Researcher: The binder covers a surface of bacterial S-adenosylmethionine tRNA ribosyltransferase formed by its N-terminal segment and neighbouring helices. It is a nanobody, and I number both chains sequentially, without an antibody scheme.

Target, possibly a single domain: MADPTPERIAEVLRARLARGTSACPSEIARALRPRGWRPLMDPVREVAARLAERGELEVTQRGEPVDPARARGPVRYRRAKPGGGPPG

Starting nanobody: QVQLQESGGGLVQPGGSLRLSCAASGRTVSTDIMSWFRQAPGKEREFVAVAFGRSGITFYADSVQGRFTVSRDDAKNTVYLQMNSLKPEDTAVYYCAIENPESPKAFTYYWGQGTQVTVSA

The two are predicted to dock like this:
């Protein structure tokens, strides 16, 4: 069983989103622990927000990018578009 | 910049308890993801525990589950590791770590200096 470190969560997020489809937080949590995944929901959200701040993924609602800090309700994650992140 | 100072290590007998402290300075760490790692002689550094900042949710390595507890005191800008039922296998230098938010790569850590824990009869 993999330790649910922030690095491990980030690895699972990156690997899942590399498939080119979006994922919700529960999909990531279940990939980390198929049983007992619910306590991982908020940790996944915290890690995803950190990756989004750095432009590695986008947090979306109804297919549109949203600010993770202001979003309310269900979200999905998707791979950030190449060259579409904030200018560096 | 942020500095982390671990303390509270020492020599204890098997079955004993210690409480480690990680005092942070240079920024408030109340919402940071805080982790504890340890490194025994001749071994790689290994994960011990994590406390997620916003949710307060904690996770532990299997080898310490049920014996160690992470907590934080936001007023003192300090994170604790309560270690109970200590075993010789817990002998290691213990480090606290936080993510460096200014790094362009996520989950690049600031590390403390470490505190030695020795468990022997």
């Amino acid at each position: 069983m993999a330790d649910p470190t922030p690095e491990r969560i980030a690895e699972v997020l990156r690997a899942r989103l590399a498939r080119g489809t979006s994922a919700c937080p529960s999909e990531i949590a279940r990939a980390l622990r198929p049983r007992g995944w619910r306590p991982l929901m908020d940790p996944v959200r915290e890690v995803a927000a950190r990756l989004a701040e750095r432009g590695e993924l986008e947090v979306t609602q109804r297919g549109e990018p949203v600010d993770p800090a202001r979003a309310r309700g269900p979200v999905r994650y998707r791979r950030a578009k190449p060259g579409g992140g904030p200018p560096g | 910049q942020v500095q982390l100072q671990e303390s509270g290590g020492g020599l204890v007998q098997p079955g004993g308890s210690l409480r480690l402290s990680c005092a942070a300075s240079g920024r408030t760490v109340s919402t940071d993801i805080m982790s504890w790692f340890r490194q025994a002689p001749g071994k790689e550094r290994e994960f011990v525990a994590v406390a997620f900042g916003r949710s307060g949710i904690t996770f532990y390595a299997d080898s310490v589950q049920g014996r160690f507890t992470v907590s934080r005191d936001d007023a003192k800008n300090t994170v604790y590791l309560q270690m109970n039922s200590l075993k010789p296998e817990d002998t290691a230098v213990y480090y606290c770590a936080i993510e460096n938010p200014e790094s362009p790569k996520a989950f690049t850590y600031y590390w403390g200096q470490g505190t030695q824990v020795t468990v022997s009869a």

Modeller: All structures and binding effects here are computed, and would need confirming by experiment. Initially, CDR2 lies against target P6, P43 and E46, while CDR3 meets target E7, R50 and R54.

Researcher: True or false: F59R+P101A would cost the nanobody some binding.

Modeller: True, predicted binding falls. In CDR2, F59 rests against target P4, R33, P39, L40 and P43, a mostly nonpolar patch where arginine finds no stable hold. In CDR3, A101 loses proline's backbone hydrogen bond to target R54. Either loss could matter.

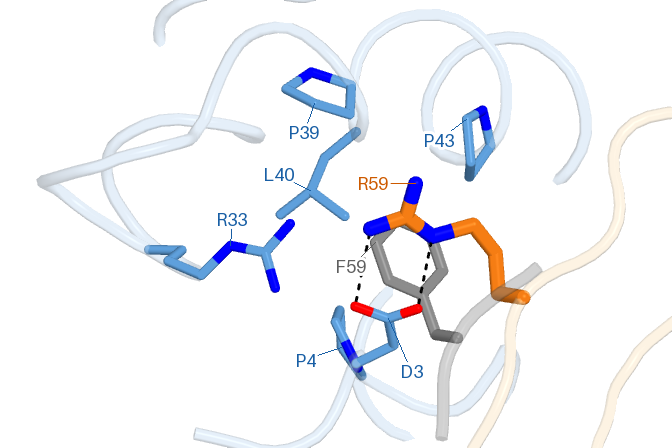
F59R near target P4, L40 and P43, with the old side chain gray, the new orange and the target blue. Dashes in these pictures mark polar contacts in a single prediction; the description keeps to bonds found in a majority of the models.

Researcher: Claim: I33W+A106D binds better than the incumbent, our best design so far. Agree?

Modeller: Disagree; the prediction is about equal. In CDR1, W33 keeps isoleucine's contacts with target P6 and R50 and adds V47. D106 in CDR3 forms salt bridges with target R14 and R54 but sits near negatively charged E56, so gains and costs may cancel.

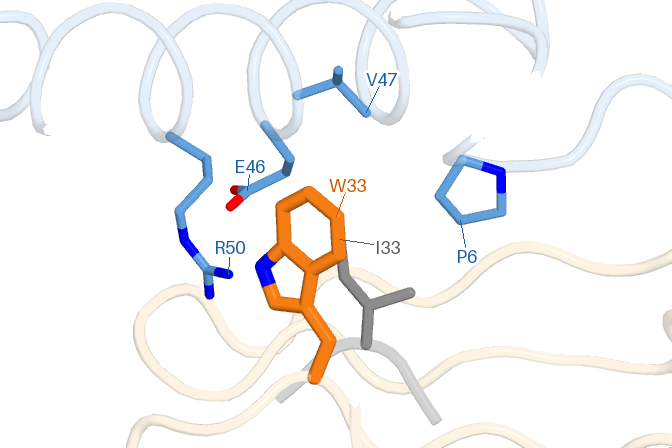
I33W beside target P6, V47 and R50.

Researcher: How does S35Y+S103N change affinity?

Modeller: It lowers the predicted affinity. Y35 in CDR1 presses against target P6, which serine only grazes, and N103 preserves a backbone hydrogen bond to target R54. Binder F47 and F52 lose target D3 and I9 respectively, but so do candidates that hold level, leaving the cause unclear.

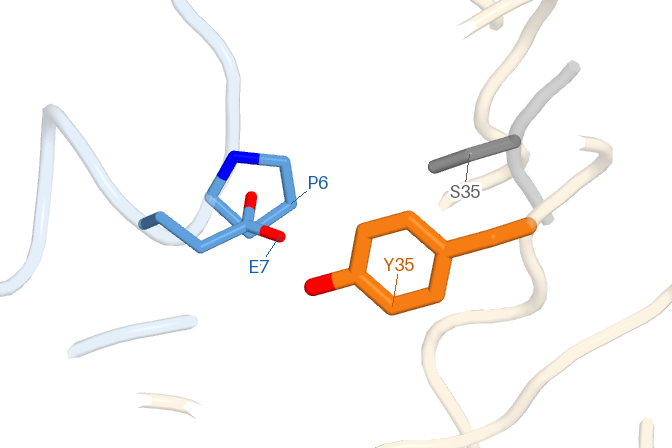
S35Y beside target P6 and E7.

Researcher: What happens to binding with E99P+F107G?

Modeller: Predicted binding gets much weaker, and no reliable bound structure emerges. In the incumbent's CDR3, E99 pairs with target R50 and R54, and F107 covers target P6, E7, A10, V47 and R50. Removing both charge and nonpolar bulk, while changing backbone flexibility, plausibly undoes the loop's grip.

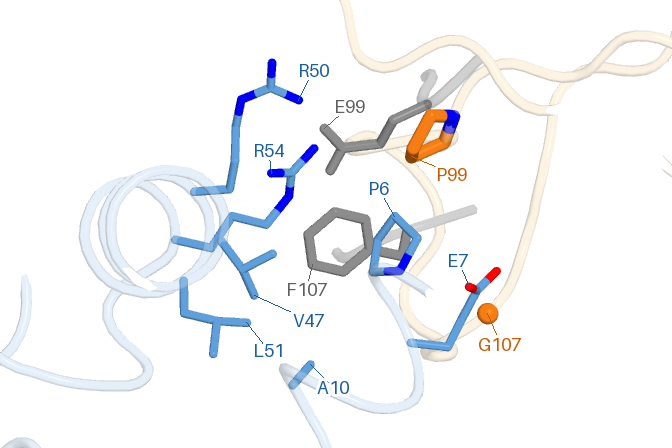
E99P+F107G laid onto the incumbent's pose, near target P6, R50 and R54.

Researcher: In which direction does R54H+F59I push binding?

Modeller: Nowhere much, by prediction. The binder's H54 gives up arginine's packing and backbone hydrogen bond with target E46, and I59 retains only target P4. The full spread of phenylalanine's contacts appears dispensable here.

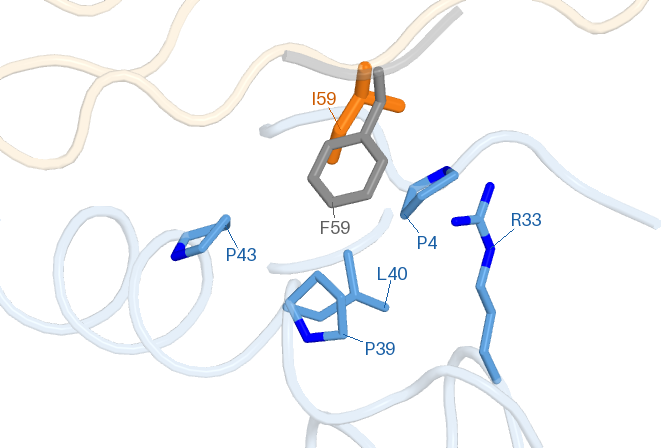
F59I near target P4, L40 and P43.

Researcher: True or false: I57R+F59Y would cost some binding.

Modeller: False; modelled binding is retained. In CDR2, R57 trades contact with target P43 for packing against D42 and a salt bridge to E46. Y59 still covers target L40 and P43, and hydrogen-bonds to the P4 backbone. These polar gains bring no net benefit, so the incumbent stays.

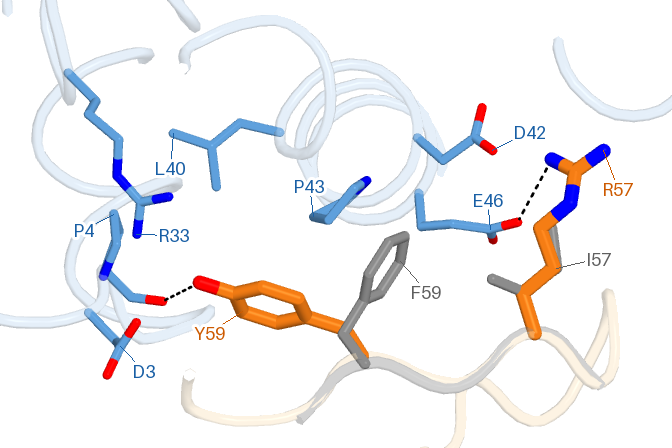
I57R+F59Y near target P4, D42 and E46, with the old binder laid onto the new pose.

Researcher: Claim: P101Y+F107V beats the incumbent. Agree?

Modeller: Disagree; they are predicted to be about level. Y101 replaces a backbone hydrogen bond with packing against target R50 and R54, while the smaller V107 keeps only target E7. A ring lying along arginine side chains may offset the lost coverage.

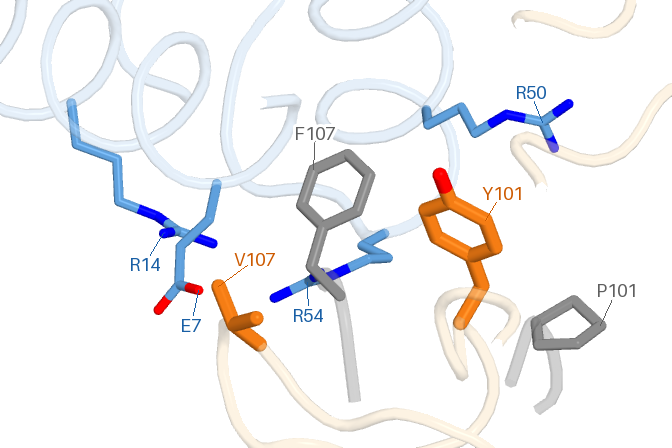
P101Y+F107V near target E7, R50 and R54, with the old binder laid onto the new pose.

Researcher: How does I33L+P101F change affinity?

Modeller: It raises the predicted affinity, and this candidate becomes the incumbent. L33 keeps target P6 but releases R50, which F101 now leans on in place of proline's hydrogen bond to target R54. Binder F59 and the Y60 backbone also pick up target D3. The ring may suit arginine's flat end, though neither edit is isolated.

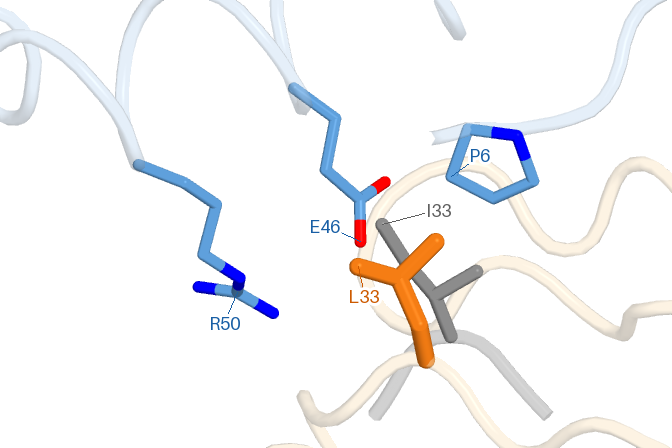
I33L near target P6, E46 and R50.

Researcher: What happens if we go with D32H+F107L?

Modeller: Predicted binding improves, so both edits carry forward. Position 32 in CDR1 only brushes target R50, before and after. L107 keeps target P6 and E7 but leaves A10, V47 and R50. Binder E99 and A106 now pack against target R50, and the F101 backbone bonds to target R54, which E99 and N100 release. The smaller leucine may let CDR3 settle differently, though H32 could contribute.

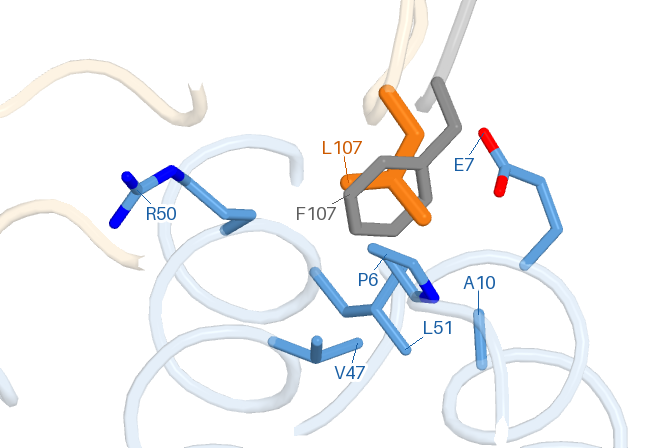
F107L near target P6, E7, A10 and R50.

Researcher: In which direction does I57L+P104R push binding?

Modeller: Sharply downward, in the prediction. L57 keeps target P43 and adds D42, while CDR3 position 104 stays marginal to the interface. However, binder G53 and R54 lose their backbone hydrogen bonds to target E46. That loss, or the removal of a loop-stiffening proline, could be responsible.

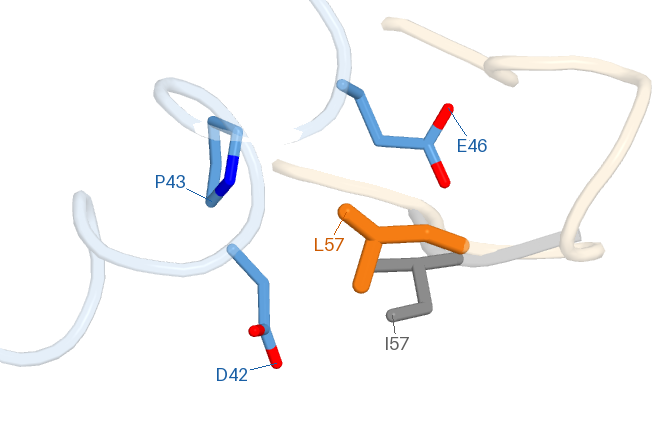
I57L near target D42, P43 and E46, with the old binder laid onto the new pose.

Researcher: True or false: F59E+Y109F would cost some binding.

Modeller: True; the predicted loss is large, with no dependable pose. E59 would put negative charge where the ring meets target D3, P4, L40 and P43. In CDR3, F109 lacks the hydroxyl that lets tyrosine hydrogen-bond to target E7. Both are plausible liabilities.

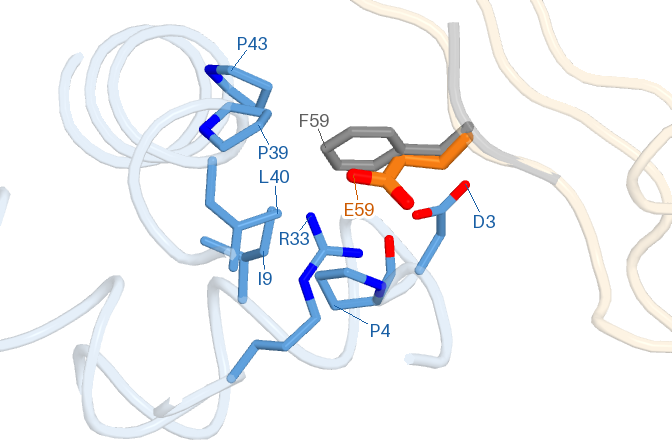
F59E laid onto the incumbent's pose, near target D3, P4, L40 and P43.

Researcher: Claim: H32S+K105P binds better than the incumbent. Agree?

Modeller: Disagree; it is predicted to bind worse. Both positions only skim the target before and after, 32 near R50 and 105 near R54. Binder A106 loses target R50, so proline may reshape CDR3, but the contacts explain little.

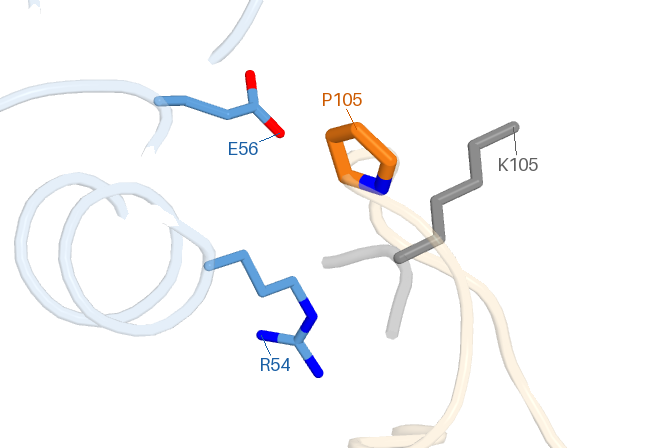
K105P near target R54 and E56.

Researcher: How does L33M+S55W change affinity?

Modeller: Predicted affinity drops steeply. M33 touches target P6 as leucine does. In CDR2, W55 swaps serine's contact with target D42 for a hydrogen bond to E46, yet binder G53 and R54 again lose their backbone bonds to that glutamate. The bulky ring may dislodge the loop. Binder D62 also approaches target D3, a like charge.

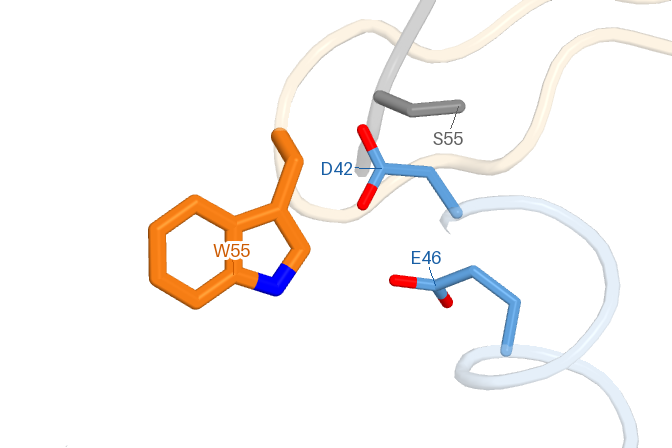
S55W beside target D42 and E46.

Researcher: What happens with F52P+Y109S?

Modeller: Modelled binding weakens, and the nanobody docks differently. F52 in CDR2 spans target P6, P43 and E46, whereas proline makes no lasting contact. S109 leaves target E7 and hydrogen-bonds to target R54. Losing both rings may remove what sets the orientation.

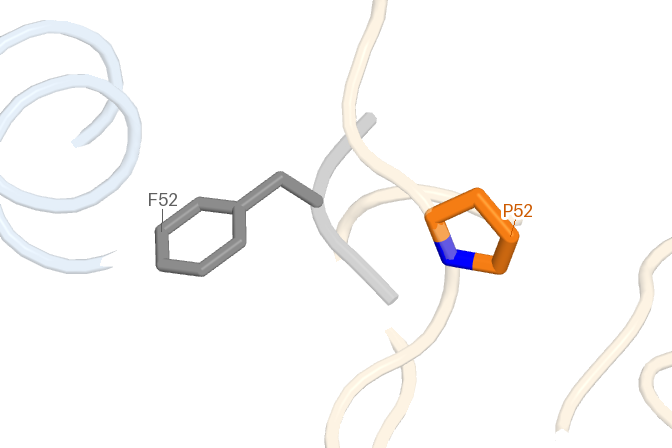
F52P, with the old binder laid onto the new pose and no target residue close enough to draw.

Researcher: In which direction does F52I+Y109L push binding?

Modeller: Far downward, by prediction, and the pose is too uncertain to assign contacts. Both replacements are hydrophobic, but I52 lacks the flat face that meets target P6 and P43, and L109 cannot hydrogen-bond to target E7. Hydrophobicity alone seems insufficient at one or both sites.

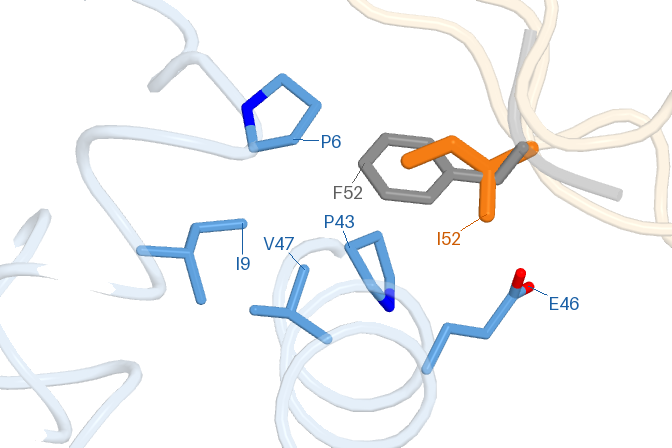
F52I laid onto the incumbent's pose, near target P6, P43 and E46.

Researcher: True or false: F52Y+Y109K would cost some binding.

Modeller: True, and the computed loss is large. Y52 keeps phenylalanine's contacts, adds target I9 and hydrogen-bonds to the target's P4 backbone. K109 replaces tyrosine's packing and hydrogen bond with a salt bridge to target E7. These look favorable and don't explain the drop, though binder F59 loses target D3 and P43.

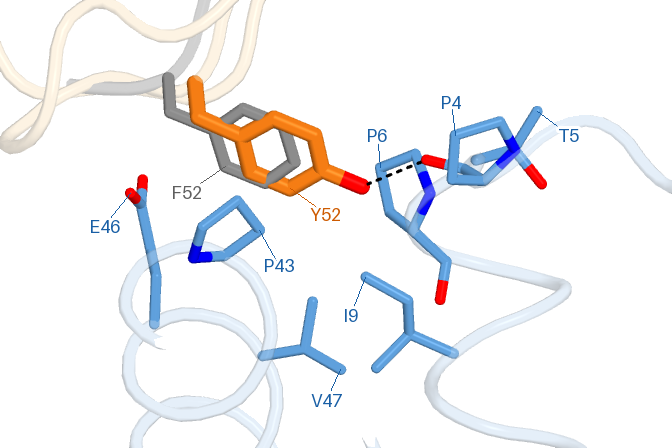
F52Y among target P4, P6, I9, P43 and E46.

Researcher: Claim: E99D+L107F binds better than the incumbent. Agree?

Modeller: Disagree; predicted binding is worse. The shorter D99 leaves target R50 and pairs with target R54. F107 regains target A10 and V47, but binder A106 loses R50 and the F101 backbone loses target R54. This partly reverses the rearrangement seen with D32H+F107L, suggesting that it matters.

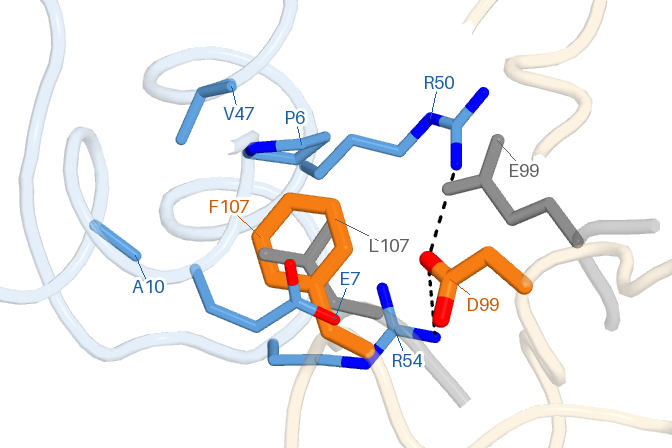
E99D+L107F near target A10, V47, R50 and R54.

Researcher: Which design comes out best overall?

Modeller: The one carrying D32H+I33L+P101F+F107L, with a confidently modelled interface and predicted binding far better than at the start.

Its sequence is: QVQLQESGGGLVQPGGSLRLSCAASGRTVSTHLMSWFRQAPGKEREFVAVAFGRSGITFYADSVQGRFTVSRDDAKNTVYLQMNSLKPEDTAVYYCAIENFESPKALTYYWGQGTQVTVSA

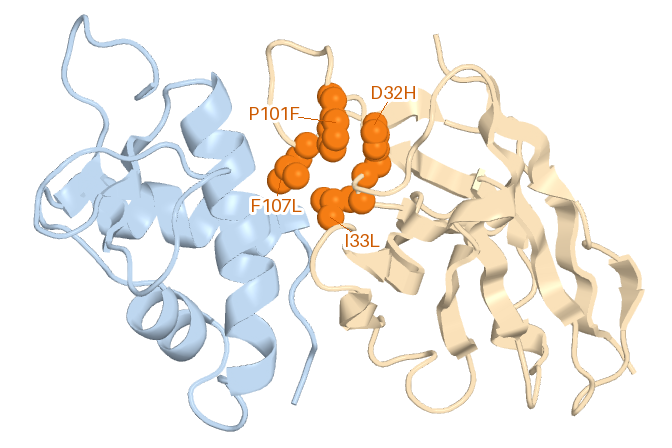
The final complex, with the target pale blue, the binder pale orange and the changed side chains as orange spheres.

Researcher: What does this target want from a binder?

Modeller: The predictions favor nonpolar cover over target P4, P6, L40 and P43, supplied by binder L33, F52, F59 and L107. Position 59 tolerates isoleucine or tyrosine, whereas both candidates with a charge there fare worse. CDR2 does best with a small residue at 55 and its backbone bonded to target E46.

In CDR3, they favor glutamate at 99 and an aromatic ring at 101 against target R50, backbone hydrogen bonds to target R54, and tyrosine at 109 against target E7. Since every edit comes paired, these individual preferences remain inferences.

They argue against replacing F52 and Y109 together, stripping the side chains from 99 and 107, or accepting a new contact that costs CDR2 its backbone hold on target E46.